Mutating an antibody Fv against a CopC domain-containing protein

The binder covered a stretch of strands and an adjoining loop on a CopC domain-containing protein from Pseudomonadota, a surface mixing charged and nonpolar side chains. All structures and binding effects described here were inferred by computation, not observed.

Target: MPTNRTLLTISAVAAALLAGTAAQAHSKLVASTPAANATVAAPARLELRYDEKLSPKSRVELFMTAAPGKAAGSPMPIGVATTLGGDARTLITKPQKPLARGSYLIAWHAIATDGDRTDGTVRFVVR

Starting Fv: VH: EVQLVESGGGLVQPGGSLRLSCAASGFTLSSYSMNWVRQAPGKGLEWVANIKKSDGLAYYVDSVRGRFTISRDNAKNSLYLQMNSLRAEDTAVYYCARLISYYSSSSDTLRSYWGQGTLVTVSS VL: DIQMTQSPSTLSASVGDRVTITCRASQSIDDELAWYQQKPRKAPKLLIYKADTLQSGVPSRFSGSGSGTEFTLTISSLQPDDFATYYCQQQFPTLWTFGGGTKVEIK

Predicted structure:
């Protein structure tokens, strides 16, 4: 039974790690799919949800940082396309080709409706 | 006063290695994204690599990925470029640069600082 | 990733001429474009950032415009100090690129 408590803790920790500050007028990432540091089957899309509405000028980049069983190396860019979800708070990013097994870095660039830009990252592993 | 001073350039044979250094003064190097930019003789500027403040990771132009490594030593306030498996087309003046960034509350990020450059010649 | 096409590669002009240099991006970079001036054997000098904002200490005869994919640098009345090579640079995604440069020569 202890594994179920560990999984809940991982989900709660991912949400806590994404807490930002509204006082700095910066967009804060509140949830991601895949969750930060998760190991997942190859996702067909990535979802990043923020605490405020975003401009469609927001961008998401994806990099492979390590092949399976290898140490992390220089990030290699992966082709993606990003759209803004219907709530205007979610960046939906689709890889142009299915993701291979390996370690990945999401580099996100959120632009708020007032033009303020915030950058951040999310790491995950494809098994 | 912000200064960047490159060193370590020279003549090297193809397949050889060379390490460039950039000593920074007037600012804390680890607080900024740092870049290497090169210029082949008679040619234009080419961005080569950076190390990003936001994630601490190194990014490279395709032609050098796997051969060059950008790094920094915070204790020495210095930036490095390790260049391995050098080719004739790597012949250039290499600049260390702190380029402009719009995404900080500090107005200091709205300035560009470049070193004088160091020449690397890859020739038999 | 994003390619910057700069034109013309060379232009000849006289002191007092109005000079216009163009830069085109292979995809939208919004306004994340900078212009640099470089003189022989010198490091580049930033002139304009965010497509249209003049860097402190740059003469007002320099101006920039554009957004999306098409950008221009204009020198309203060319001075002897302005004979140099000019580069555009995009900064929007993580991997940055320069244009090929425009050499401005004395006619």
């Amino acid at each position: 039974m202890p594994t179920n408590r560990t999984l809940l803790t991982i989900s709660a920790v991912a949400a806590a790690l994404l807490a930002g500050t509204a006082a700095q007028a910066h967009s804060k990432l509140v949830a991601s799919t895949p969750a930060a540091n998760a190991t997942v089957a190859a996702p067909a899309r990535l979802e990043l949800r923020y605490d405020e509405k975003l401009s469609p000028k927001s961008r998401v980049e994806l990099f492979m940082t390590a092949a399976p069983g290898k140490a992390a190396g220089s990030p290699m860019p992966i082709g993606v396309a990003t759209t803004l979800g219907g709530d205007a708070r979610t960046l939906i990013t689709k890889p142009q080709k299915p993701l291979a097994r390996g370690s990945y870095l999401i580099a996100w660039h959120a632009i708020a409706t007032d033009g303020d830009r915030t950058d951040g990252t999310v790491r995950f592993v494809v098994r | 006063e912000v200064q960047l001073v490159e060193s370590g350039g020279g003549l090297v044979q193809p397949g050889g290695s060379l390490r460039l250094s950039c000593a920074a003064s007037g600012f804390t190097l680890s607080s900024y994204s740092m870049n290497w930019v090169r210029q082949a003789p008679g040619k234009g500027l080419e961005w080569v690599a950076n190390i990003k403040k936001s994630d601490g990771l190194a990014y490279y132009v395709d032609s050098v990925r796997g051969r060059f490594t950008i790094s920094r030593d915070n204790a020495k306030n210095s930036l490095y470029l390790q260049m391995n498996s050098l080719r004739a087309e790597d012949t250039a003046v290499y600049y260390c640069a702190r380029l402009i960034s719009y995404y900080s509350s500090s107005s200091d990020t709205l300035r560009s600082y470049w070193g004088q450059g160091t020449l690397v010649t890859v020739s038999s | 990733d994003i390619q910057m096409t700069q034109s013309p590669s060379t232009l000849s002009a006289s002191v007092g001429d109005r000079v216009t240099i163009t830069c085109r991006a292979s995809q939208s970079i919004d306004d994340e474009l900078a212009w640099y001036q470089q003189k022989p054997r010198k490091a580049p000098k930033l002139l304009i950032y965010k497509a249209d904002t003049l860097q402190s200490g740059v003469p007002s005869r320099f101006s920039g415009s554009g957004s999306g994919t098409e950008f221009t640098l204009t020198i309203s009345s060319l001075q002897p100090d302005d004979f140099a090579t000019y580069y555009c640079q995009q900064q929007f995604p993580t991997l940055w690129t320069f244009g090929g440069g425009t050499k401005v020569e004395i006619k």

Numbering runs sequentially along each chain, not by an antibody scheme. Binder residues are marked VH or VL, and unmarked residues belong to the target. Each mutant was compared with the template, the best design up to that point.

Mutating Y to T at VH position 59, in CDR-H2, made the modelled interaction weaker, and the template stayed. The tyrosine had rested against F63 and P75, a surface that threonine was probably too short to cover. The mutant had no reliable placement on the target.

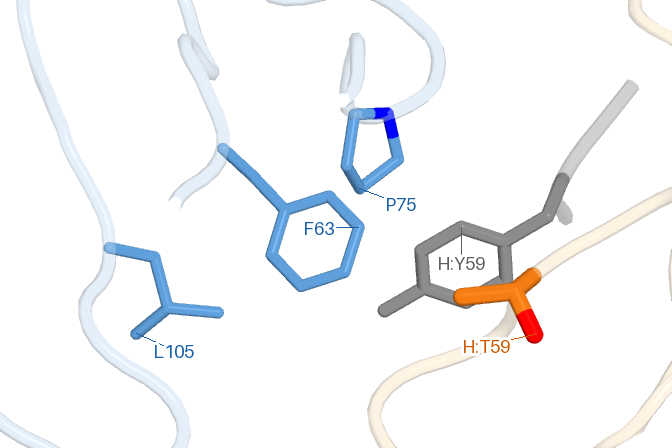
VH Y to T at position 59 near F63, P75 and L105, with the old side chain gray, the new one orange and target residues blue. These views use one predicted model apiece and draw its polar contacts as dashes; only those that persist from model to model count as bonds in the text.

With S to K at VH position 54, in CDR-H2, the mutant was expected to be a stronger binder and became the template. Neither residue touched the target steadily, so any benefit may have been indirect. Elsewhere, VH Y102 now met R117 and VH Y103 met H109, although VL K50 came near the similarly charged R117.

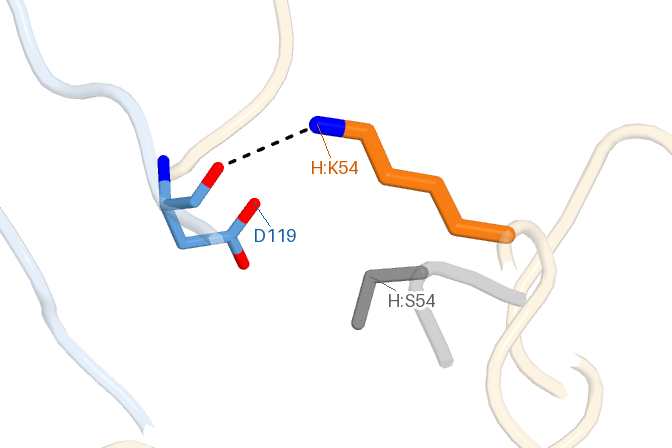
VH S to K at position 54, shown with D119.

After D to Y at VL position 31, in CDR-L1, the modelled interaction got much weaker, and the mutation was dropped. The aspartate had formed a salt bridge with R117, which a neutral ring could not replace. No dependable binding mode emerged.

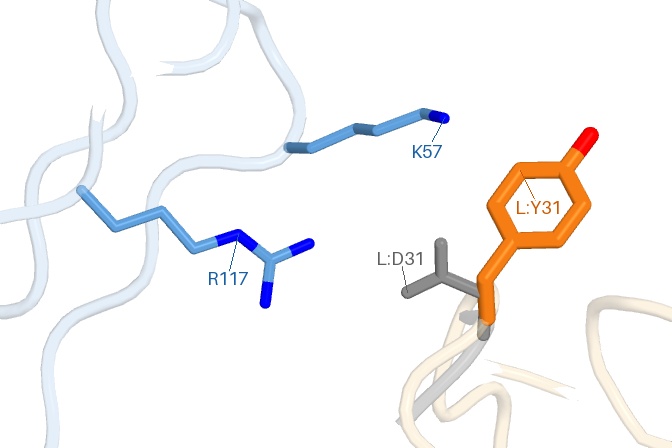
VL D to Y at position 31, overlaid on the template's pose near K57 and R117.

The mutant with S to N at VH position 33, in CDR-H1, was expected to be a stronger binder and was carried forward. Neither side chain made a lasting contact with the target, leaving the gain unexplained.

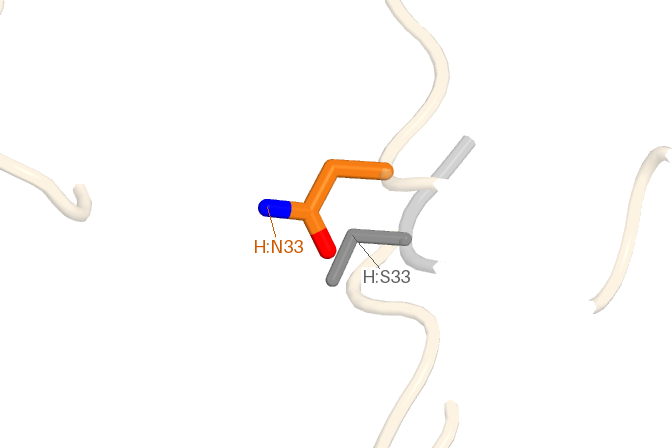
VH S to N at position 33, with no target residue close enough to draw.

One mutant combined Y to F at VH position 103, in CDR-H3, with E to D at VL position 32, in CDR-L1. The modelled interaction got stronger, and both entered the template. The tyrosine had lain against D119, whereas phenylalanine settled against H109, I111 and R117. The shorter VL acid kept its salt bridge with R117. This mutant alone could not separate the two effects.

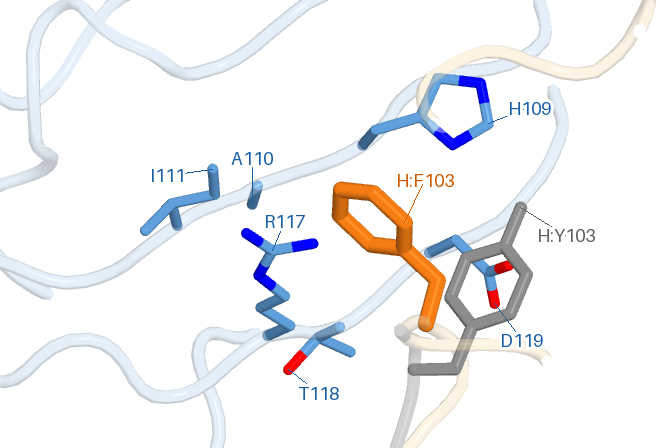
VH Y to F at position 103, shown with H109, I111, R117 and D119.

Changing L to F at VL position 95, in CDR-L3, gave a design expected to be a much weaker binder, so leucine stayed. Leucine had contacted P77, and the ring reached F63 as well. VL P93 gained contact with E61, but VH R65 lost its hydrogen bond to the P75 backbone. The extra bulk may have disturbed the fit.

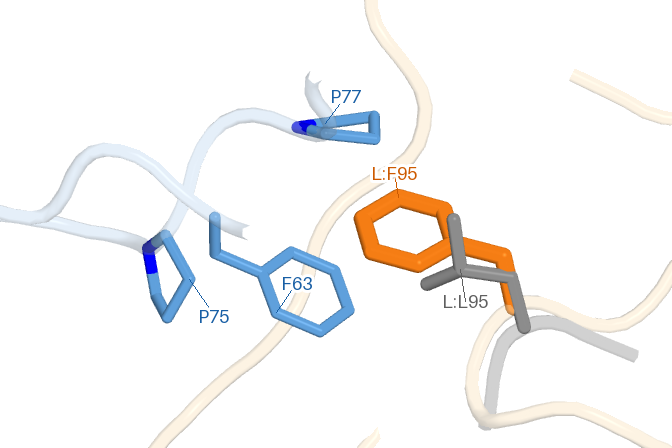
VL L to F at position 95, beside F63, P75 and P77.

The mutation S to D at VH position 104, in CDR-H3, weakened the modelled interaction and was not kept. Serine had only grazed D119, and aspartate held no steady contact. Repulsion between the two acids was a plausible cause.

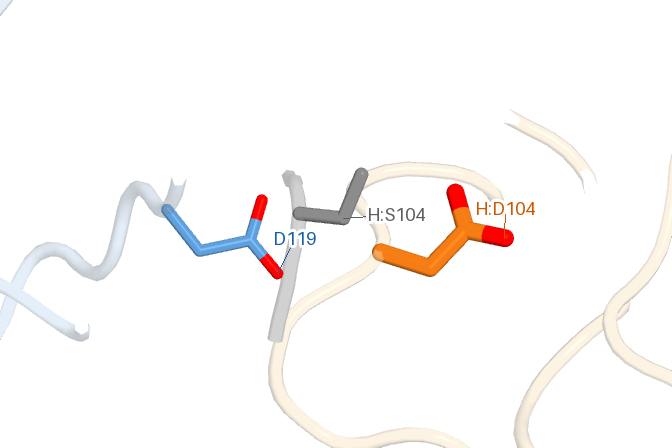
VH S to D at position 104, shown with D119.

Reverting F to Y at VH position 103 left the modelled interaction about the same, and the template kept phenylalanine. Tyrosine also lay against H109 and I111, but met R59 in place of R117. VL D31 and VL D32 gained salt bridges with K57, and VL P93 met E61. Since either ring served, the earlier paired gain probably owed more to VL D32.

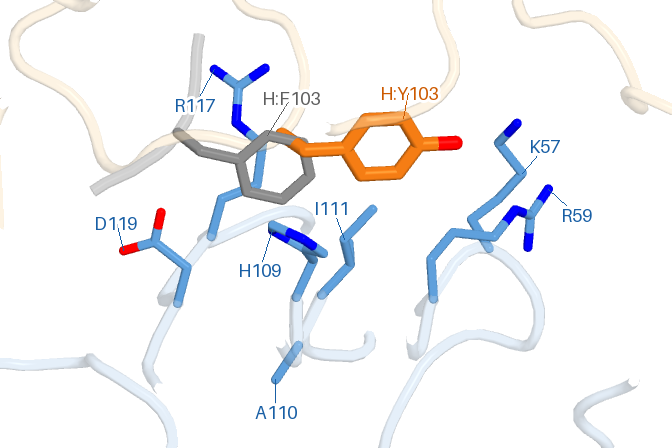
VH F to Y at position 103, among R59, H109, I111 and R117.

With D to K at VL position 32, the design was expected to be a far weaker binder and was set aside. The aspartate had paired with R117, so reversing its charge presumably turned attraction into repulsion. The mutant could not be placed with confidence.

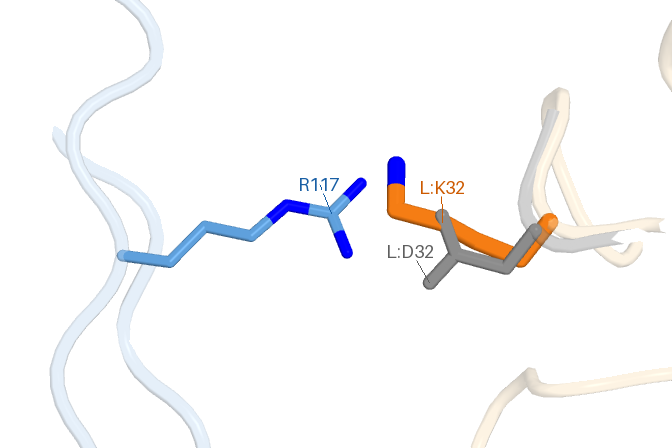
VL D to K at position 32, overlaid on the template's pose near R117.

Together, L to R at VH position 57, in CDR-H2, and T in place of D at VL position 30, in CDR-L1, made the modelled interaction much weaker. Neither was kept. The leucine had rested on L105 and the aspartate against K57, and the mutant had no trustworthy pose. Either a charge added at a nonpolar contact or an acid removed beside a lysine could have been responsible.

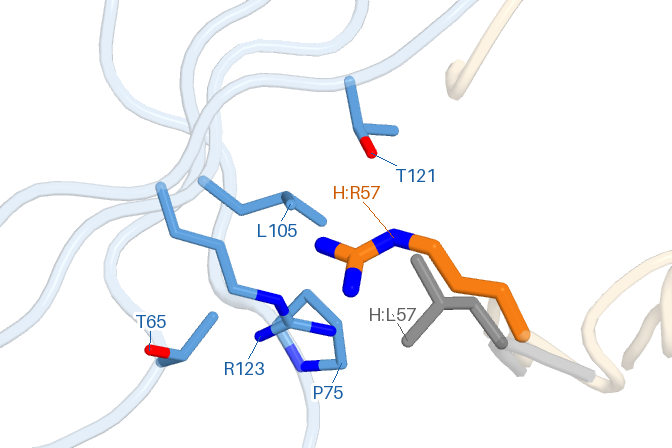
VH L to R at position 57, overlaid on the template's pose near L105, T121 and R123.

Mutating T to R at VL position 94, in CDR-L3, sharply weakened the modelled interaction, and threonine stayed. It had hydrogen-bonded to E61 while fitting against F63. Arginine might seem a natural partner for E61, but it was probably too long for this spot, and its binding mode remained uncertain.

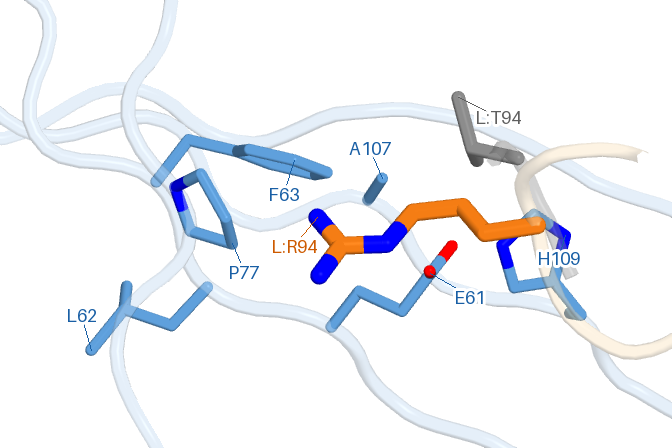
VL T to R at position 94, overlaid on the template's pose near E61, F63 and H109.

The mutant carrying S in place of L at VH position 57 was expected to be a much weaker binder and was discarded. No reliable pose was found. Small, polar serine likely could not replace the leucine's hydrophobic contact with L105.

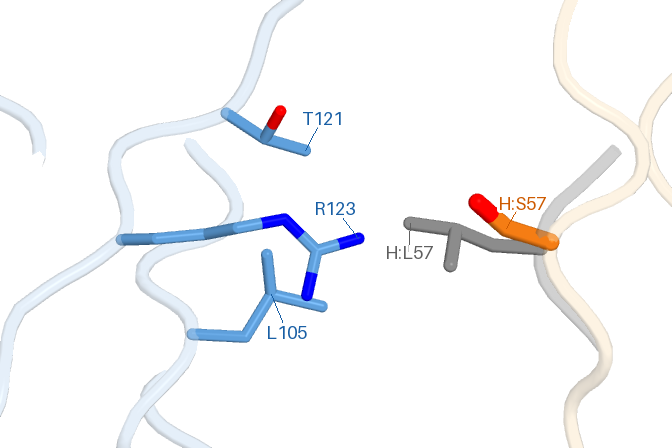
VH L to S at position 57, overlaid on the template's pose near L105 and T121.

After D to W at VL position 32, the modelled interaction was far weaker, so aspartate remained. The salt bridge with R117 disappeared and the Fv took a different pose, with tryptophan against T65, P75 and L105. Like lysine, tryptophan lacked the negative charge that seemed to anchor this loop.

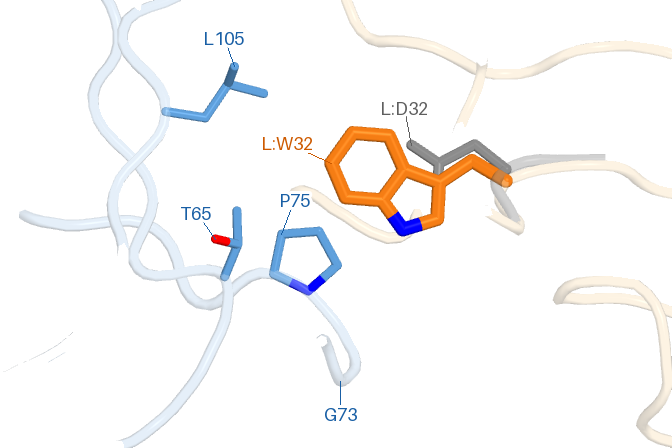
VL D to W at position 32 near T65, P75 and L105, with the template overlaid on the new pose.

With L to M at VH position 57, the modelled interaction was essentially unchanged, and the template was retained. Methionine leaned on P75 where leucine had leaned on L105. The position apparently accepted either sizeable nonpolar side chain.

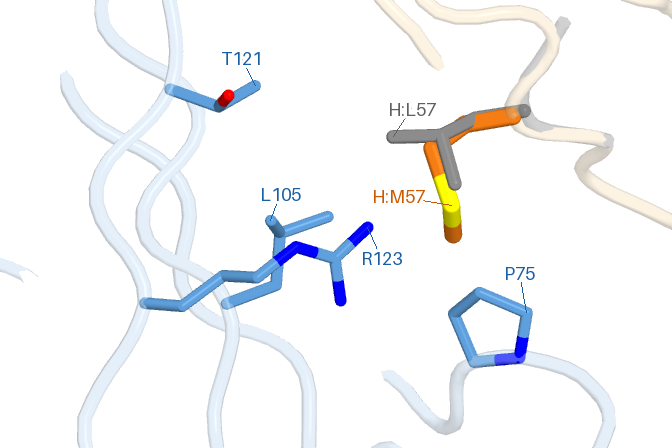
VH L to M at position 57, shown with P75 and L105.

Changing P to R at VL position 93, in CDR-L3, produced a mutant expected to be a stronger binder, which became the template. Proline had only brushed R59 and E61, while arginine lay against E61, and VH R65 lost contact with M76. No salt bridge to E61 appeared, though closer packing and opposite charges may both have helped.

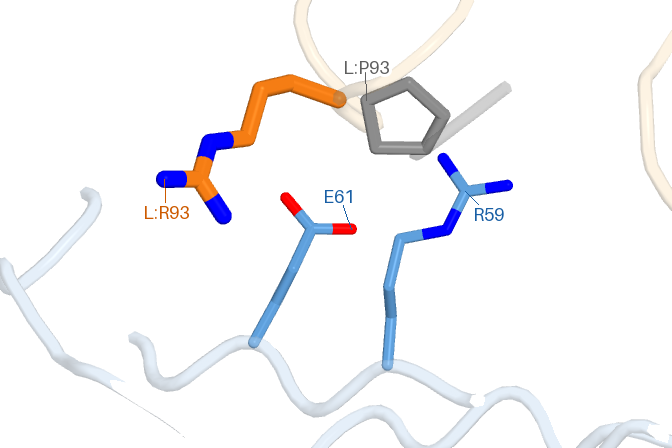
VL P to R at position 93, beside R59 and E61.

The modelled interaction got weaker with F to V at VL position 92, in CDR-L3, and phenylalanine stayed. Valine still touched R59, but the backbone hydrogen bond to it vanished, as did that from VH Y102 to R117. VL D30 gained contact with K57 and a salt bridge with R59, evidently too little to compensate. The ring may have helped hold the backbone in place.

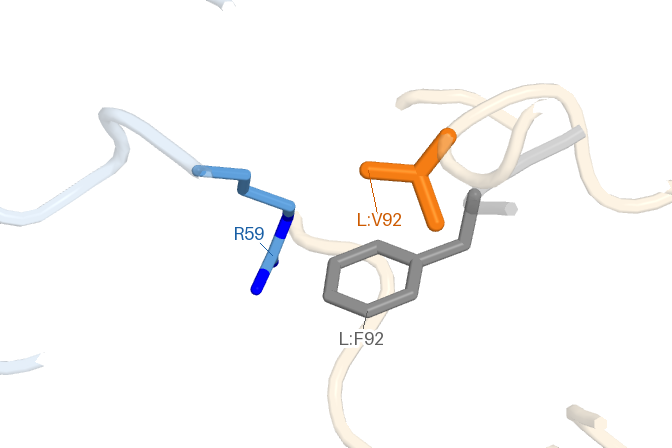
VL F to V at position 92, beside R59.

The best design carried VH N33, K54 and F103 with VL D32 and R93, and was expected to be a much stronger binder than the starting Fv. In its confidently modelled interface, VH K54 now formed a salt bridge with D119, and VL D32 paired with R59.

Final Fv: VH: EVQLVESGGGLVQPGGSLRLSCAASGFTLSSYNMNWVRQAPGKGLEWVANIKKKDGLAYYVDSVRGRFTISRDNAKNSLYLQMNSLRAEDTAVYYCARLISYFSSSSDTLRSYWGQGTLVTVSS VL: DIQMTQSPSTLSASVGDRVTITCRASQSIDDDLAWYQQKPRKAPKLLIYKADTLQSGVPSRFSGSGSGTEFTLTISSLQPDDFATYYCQQQFRTLWTFGGGTKVEIK

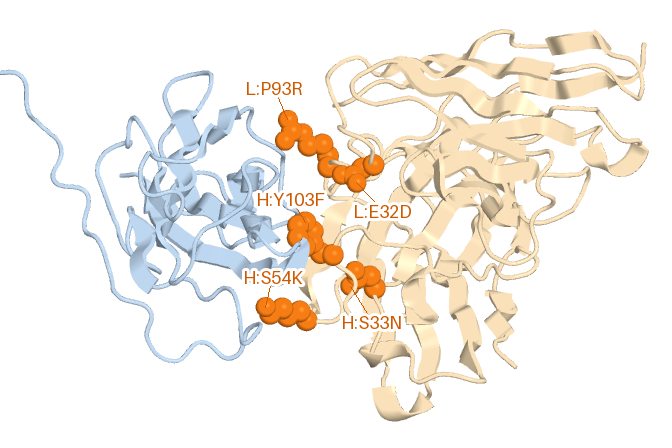
The final complex, with the target pale blue, the binder pale orange and side chains that differ from the start as orange spheres.

Against this target, the predictions favored acids at VL positions 31 and 32, facing the basic patch of K57, R59 and R117. They favored aromatic rings at VH 59 against F63 and P75, at VH 103 against H109 and I111, and at VL 92 against R59, along with leucine or methionine at VH 57. Near E61, arginine suited VL 93, but VL 94 did better with a compact, hydrogen-bonding threonine. Lysine at VH 54 and asparagine at VH 33 were also preferred, the latter for no evident reason. The predictions argued against removing the acids at VL 31 and 32, adding an acid near D119, enlarging VL 94 or 95, and shrinking VH 57, VH 59 or VL 92.